A tryptophan on one of the target's helices was the most distinctive residue of this site, lying among polar and acidic neighbours. The target was the DNA mimic protein DMP19 C-terminal domain-containing protein from Bacillaceae, and the binder was a 68-residue helical minibinder. All structures and binding outcomes here were computed, and none came from an assay.

Target sequence: MNINFEEFVFRNDDDLEIINDANWIITTRKHDLALMTEGEKTIIHILRLVGEVGNGGFEQYFYNTQGQFLPETLDALERINDSNVKSLFQKAVICFNSDKVETLKEEEWYKLDKQFYNYDMYLYKLMVKYIRDNIEQFV

Starting binder: MEEKYEEFKKKFTELLEKGEFDKAFELFKEFIKFLKENGASNRFIIQVSYFAGTKHHEVYTELKRREQ

The predicted pose of the binder on its target:
């Protein structure tokens, strides 16, 4: 593993590569959220959102998380200065907490998934900027 | 593409289970490069990246549990 992560982050222009390296370093060093900095948690919560929704939609996200980390994920989106995904996530959370039958929740989540899929690389770009602006939390 | 992904998943997981994390990470980087060179969508690359990260965490956690 390259121990000069700061140099790598500022010299690399591949957002996917930067975030993949960051995730690997964080999860190798700290396997418990309680040990992570606020910045490290920010990246972890957003990657869980992107990965779960990208793989199986909000249905998979809520099935796998069981509703954990919802306020933390909203806070993470705010920290990276997102102005697009937070509202989609809030709608998905409202759906999760509703009294609707599961098939209706799945239909609503499916519509939100389609909107979410436009933002994957946007979130990566914002996460890279956040890491650069807060590099002391990732060293 | 699907056969290559299954081959990657198998080899990557084997390296992780042996504790060869640096080699696993290099294999992952090579596979991402292969996907980009073959026109894979960013969404698919993100899915592969999520698999790799979650498998890494899963295997790393299990290996640490066995050490206790």
């Amino acid at each position: 593993m390259n121990i000069n992560f700061e140099e790598f982050v500022f010299r690399n222009d591949d957002d996917l590569e930067i975030i993949n390296d960051a995730n690997w370093i964080i999860t190798t060093r700290k396997h418990d959220l309680a040990l992570m900095t606020e910045g490290e948690k920010t990246i972890i919560h957003i990657l869980r959102l992107v990965g779960e929704v990208g793989n199986g939609g909000f249905e998979q996200y809520f099935y796998n998380t069981q509703g954990q980390f919802l306020p933390e994920t909203l806070d993470a989106l705010e920290r990276i200065n997102d102005s697009n995904v937070k509202s989609l996530f809030q709608k998905a959370v409202i759906c999760f907490n509703s009294d609707k039958v599961e098939t209706l929740k799945e239909e609503e989540w499916y519509k939100l998934d389609k909107q979410f899929y436009n933002y994957d690389m946007y979130l990566y770009k914002l996460m890279v900027k956040y890491i650069r602006d807060n590099i002391e939390q990732f060293v | 593409m699907e056969e290559k992904y299954e081959e990657f998943k198998k080899k990557f997981t084997e390296l992780l289970e042996k504790g060869e994390f640096d080699k696993a990470f290099e294999l992952f980087k090579e596979f991402i490069k292969f996907l980009k060179e073959n026109g894979a969508s960013n969404r698919f690359i993100i899915q592969v990246s999520y698999f790799a990260g979650t498998k890494h965490h899963e295997v790393y956690t299990e290996l640490k549990r066995r050490e206790q």

At the start, binder F12, F25 and H56 surrounded that tryptophan, W24. Each design was made from the template, meaning the best binder up to that point.

## Design 1: K29P, S49D, Y60V

Binder K29 grazed target D21, S49 hydrogen-bonded to target N20, and Y60 lay against target T28 and H31, bonding to the T28 backbone. When all three were mutated, predicted binding weakened greatly, and no reliable pose emerged. Proline may have disrupted helix 2, or the other mutations may have cost hydrogen bonds. The starting binder remained the template.

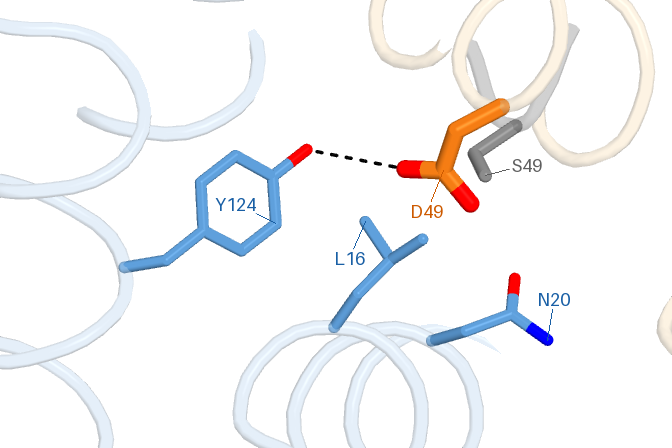
S49D is shown with the old side chain gray, the new one orange, and target L16, N20 and Y124 blue. In every panel, a dashed line is a polar contact in that particular model; only those that persist from model to model count as bonds in the text.

## Design 2: I46L

Binder I46, on helix 3, rested against target L16, D120 and Y124. The verdict on I46L was reduced predicted binding. Leucine kept target L16 and Y124 but lost D120, suggesting that the side chain's branching mattered as well as its hydrophobicity.

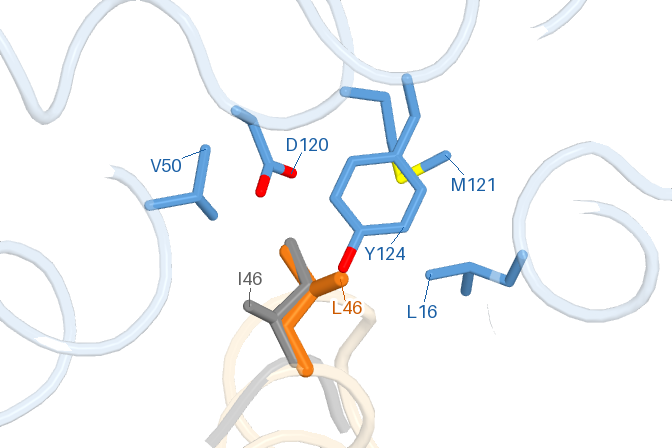
I46L is shown with target L16, D120 and Y124.

## Design 3: H57E

Binder H57, on helix 3, only brushed target H31. Consider H57E, which improved modelled binding and entered the template. Glutamate made slight contact with target T27, while binder H56 and Y60 lost their hydrogen bonds to target T28. These contacts did not explain the gain.

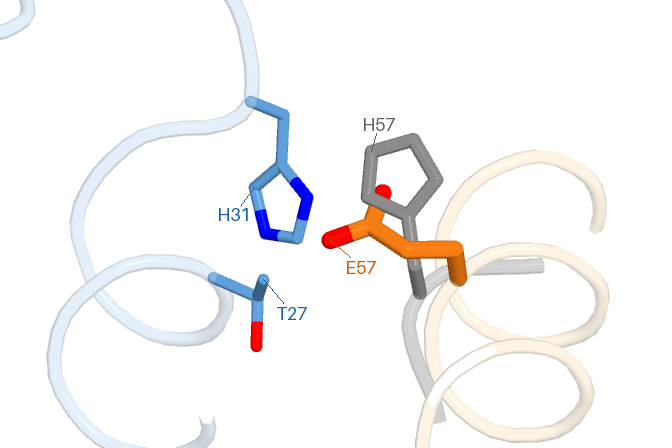
H57E is shown with target T27 and H31.

## Design 4: F25K, Y60A

Binder F25, on helix 2, lay against target D21 and W24, and Y60 against target H31. When F25K and Y60A were introduced, predicted binding improved, and both were carried forward.

K25 formed a salt bridge with target D21 while still touching W24, and A60 hardly reached target H31. Binder K29 also paired with target D21, I45 met target L16, and K64 met target H31. Lysine plausibly suited its place by offering a charge to the acid and a hydrocarbon stem to the ring, though neither mutation was tested alone.

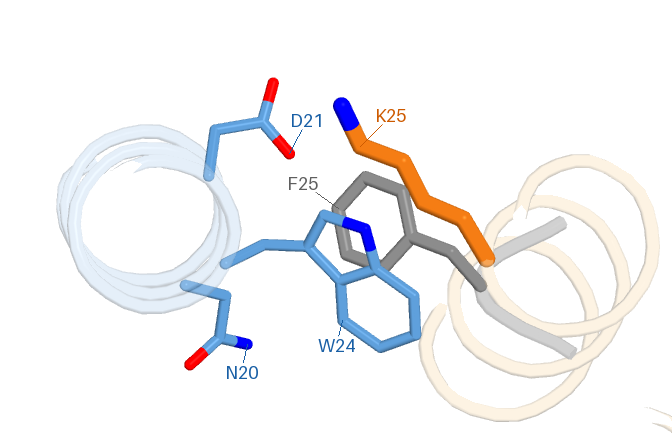
F25K is shown with target N20, D21 and W24.

## Design 5: T61D

Binder T61, on helix 3, skimmed target H31. The verdict on T61D was essentially unchanged predicted binding, so the template stood. Aspartate remained just as peripheral. Binder Q47 gained a hydrogen bond to target N55 while K64 left target H31, changes that may have offset each other.

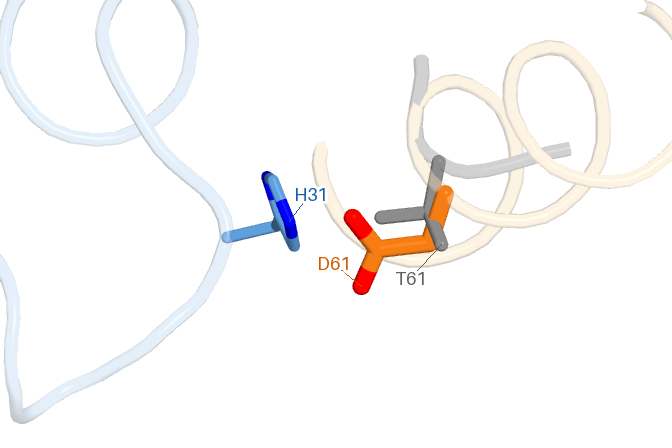
T61D is shown with target H31.

## Design 6: K29Q, K36F

On helix 2, binder K29 and K36 formed salt bridges with target D21 and D14, respectively. Consider K29Q with K36F, which sharply worsened computed binding. Q29 had no lasting target contact, and F36 settled against target L16. That hydrophobic contact apparently could not replace the charge pairing.

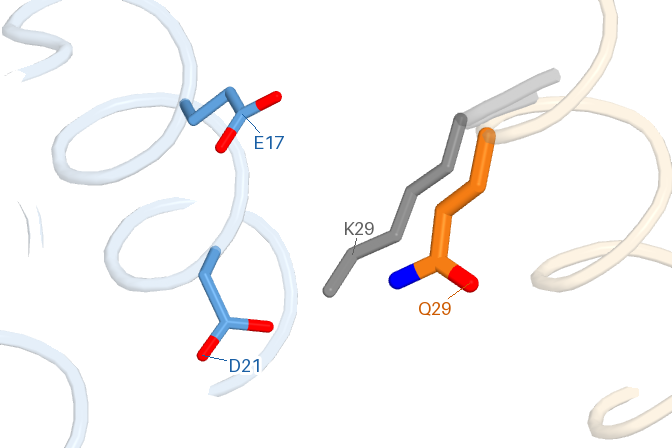
K29Q is shown with target E17 and D21.

## Design 7: F12L, F28K, I45V

Binder F12, on helix 1, touched target W24, while F28 touched target N20 and I45 target L16. When these were mutated together, predicted binding weakened. L12 lost steady contact with the target, K28 and binder A24 met target W24, and V45 stayed on target L16. Removing two aromatic rings may have loosened the packing around the tryptophan.

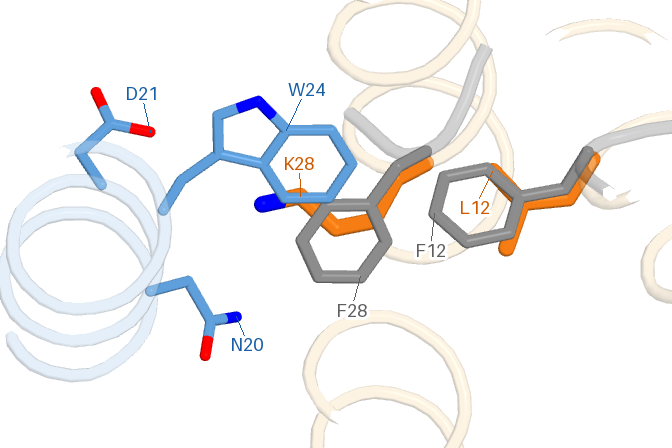
F28K and F12L are shown with target N20, D21 and W24.

## Design 8: K36R, I45L, K64A

Binder K36 paired with target D14, I45 contacted target L16, and K64 leaned on target H31. The verdict on the three mutations was improved predicted binding, and this design became the template.

Each new residue kept its predecessor's partner, while binder F28 gained contact with target W24 and T61 with target H31. A closer overall fit was a plausible reason, but no single mutation could be credited.

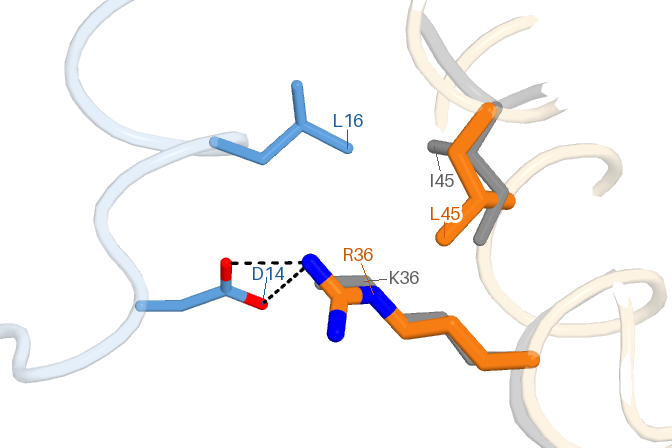
K36R and I45L are shown with target D14 and L16.

## Design 9: R43I

Binder R43, early in helix 3, rested on target G54 and Y117. Consider R43I, which left modelled binding about the same and was not kept. Isoleucine only grazed target G54 and D120, and binder I46 lost target D120. New hydrogen bonds, from binder N42 to target D120 and from Q47 to the target G54 backbone, may have compensated.

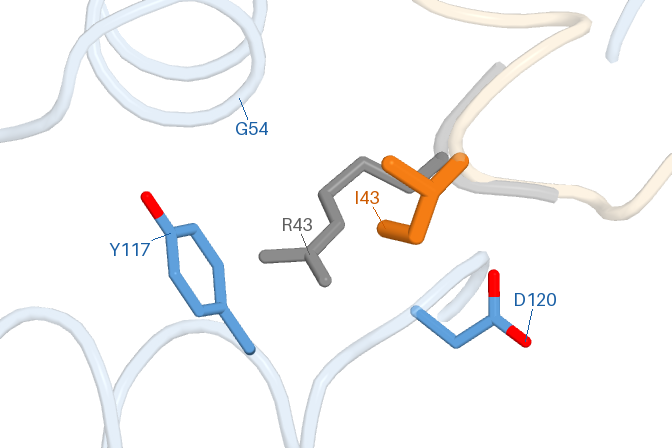
R43I is shown with target G54, Y117 and D120.

## Design 10: I46P

In this template, binder I46 sat against target V50, D120 and Y124. When proline was introduced, predicted binding fell steeply. P46 kept target V50 and Y124 but lost D120. Despite some new contacts elsewhere, binder L16 and F28 left target W24, and K29 lost its salt bridge to target E17. Proline lacks the backbone NH that helices use for hydrogen bonding, so it probably distorted helix 3.

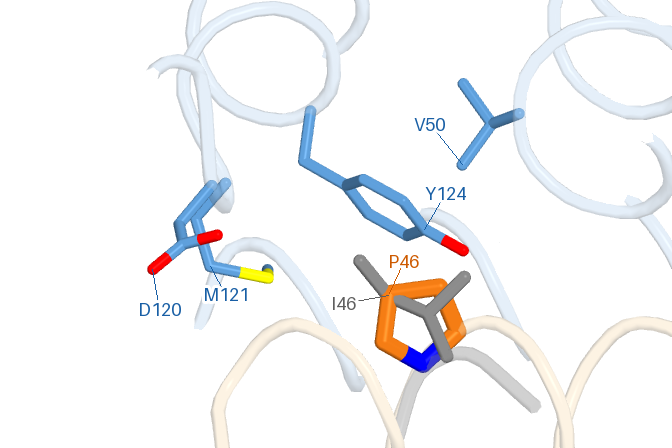
I46P is shown with target V50, D120 and Y124.

## Design 11: F12W, K25T, R43M

Binder F12 and K25 flanked target W24, K25 also paired with target D21, and R43 touched target G54 and Y117. The verdict on this combination was greatly reduced predicted binding. The binder could not be placed with confidence. Since position 43 had tolerated isoleucine, added bulk at 12 or lost charge at 25 seemed the likelier cause.

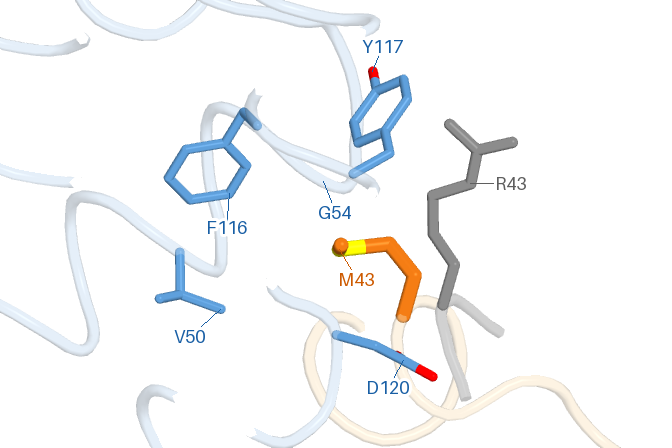
R43M is shown with target G54, Y117 and D120.

## Design 12: F12I, H56L, E57N

Binder F12 touched target W24, and E57 target T27. Binder H56 nestled against target W24, T27 and T28, hydrogen-bonding to both threonines. Consider these three mutations, which made computed binding much worse.

I12 scarcely reached target W24, L56 kept the packing without the hydrogen bonds, and N57 stayed on target T27. Binder K25 also lost its salt bridge. Leucine's inability to satisfy the threonine hydroxyls was one likely contributor.

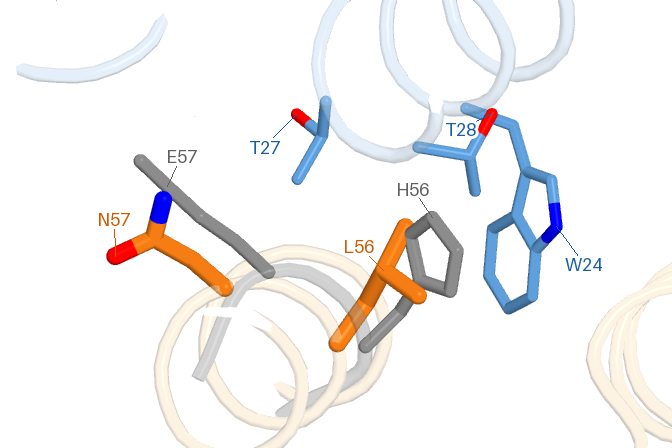
H56L and E57N are shown with target W24, T27 and T28.

## Design 13: K25M, A64D

Binder K25 engaged target D21 and W24, and A64 touched target H31. When K25M and A64D were introduced, predicted binding weakened. Methionine kept target W24 but lost the salt bridge, and binder F28 slipped off that tryptophan. D64 added a hydrogen bond to target H31, apparently too little to make up the loss.

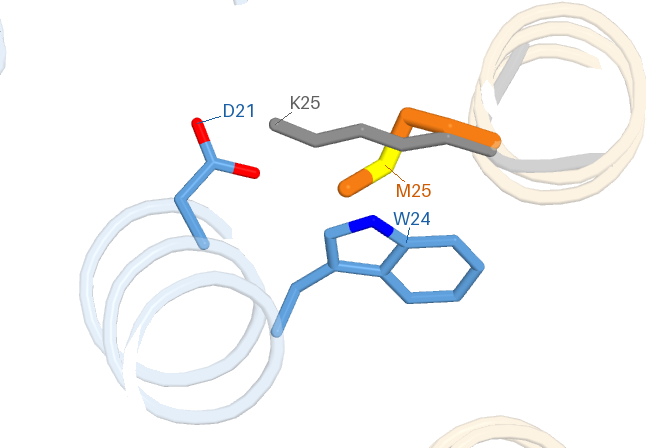
K25M is shown with target D21 and W24.

## Design 14: F28Y, R36A

Binder F28 covered target N20 and W24, and R36 paired with target D14. The verdict on F28Y with R36A was far weaker predicted binding. Y28 hydrogen-bonded to target N20 but left W24, and A36 made no stable target contact. As in design 6, losing the charge at 36 was a suspect, though again it was not isolated.

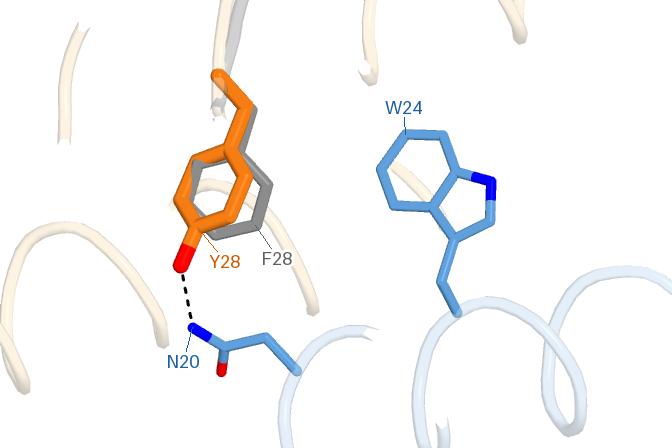
F28Y is shown with target N20 and W24.

## Design 15: E57M

Binder E57 lay against target T27. Consider E57M, which worsened modelled binding. Methionine touched both target T27 and H31, while binder A64 lost target H31 and binder L16 lost target W24. The position seemed to prefer an acid to a hydrophobic chain.

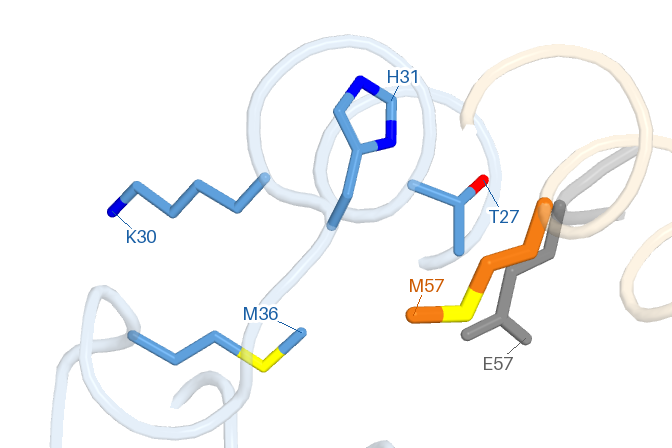
E57M is shown with target T27, K30 and H31.

## Design 16: E57T

The template still held E57 against target T27. When threonine was introduced, predicted binding weakened. T57 kept that contact, binder R43 gained a hydrogen bond to the target G54 backbone, and Y50 reached target R48. The contacts did not account for the decline, which may have reflected the lost negative charge or threonine's poorer fit to a helix.

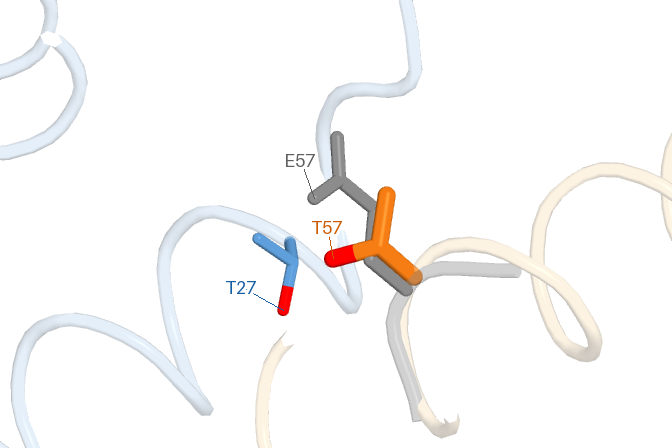
E57T is shown with target T27.

## What the target wanted

Design 8 was the best overall, carrying F25K, K36R, I45L, H57E, Y60A and K64A. Its predicted binding was far better than that of the starting binder, and its interface was modelled with confidence.

Final binder: MEEKYEEFKKKFTELLEKGEFDKAKELFKEFIKFLRENGASNRFLIQVSYFAGTKHEEVATELARREQ

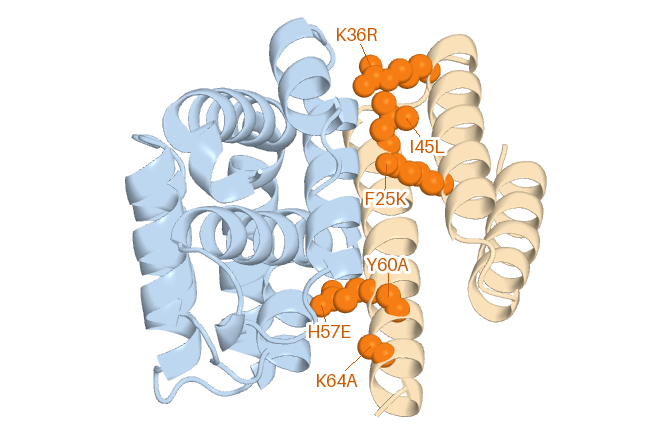
The final complex is shown with the target pale blue, the binder pale orange, and side chains that differ from the start as orange spheres.

The predictions favored positive side chains at binder positions 25, 29 and 36, facing target D21, E17 and D14. Around target W24 they favored binder F12 and F28, with H56 bonding to target T27 and T28. Because these binder positions were mutated only in combinations, their individual weights remained uncertain.

Single mutations gave firmer support to isoleucine at binder position 46, against target V50, D120 and Y124, and to glutamate at 57. The best model also placed binder L45 on target L16, with S49 and Y50 hydrogen-bonded to target N20 and E52. Binder positions 43 and 61 each tolerated a substitution, and alanine sufficed at 60 and 64. The predictions disfavored designs that put proline in the helices, removed the positive charges of helix 2, or gave up the aromatic rings around the target's tryptophan.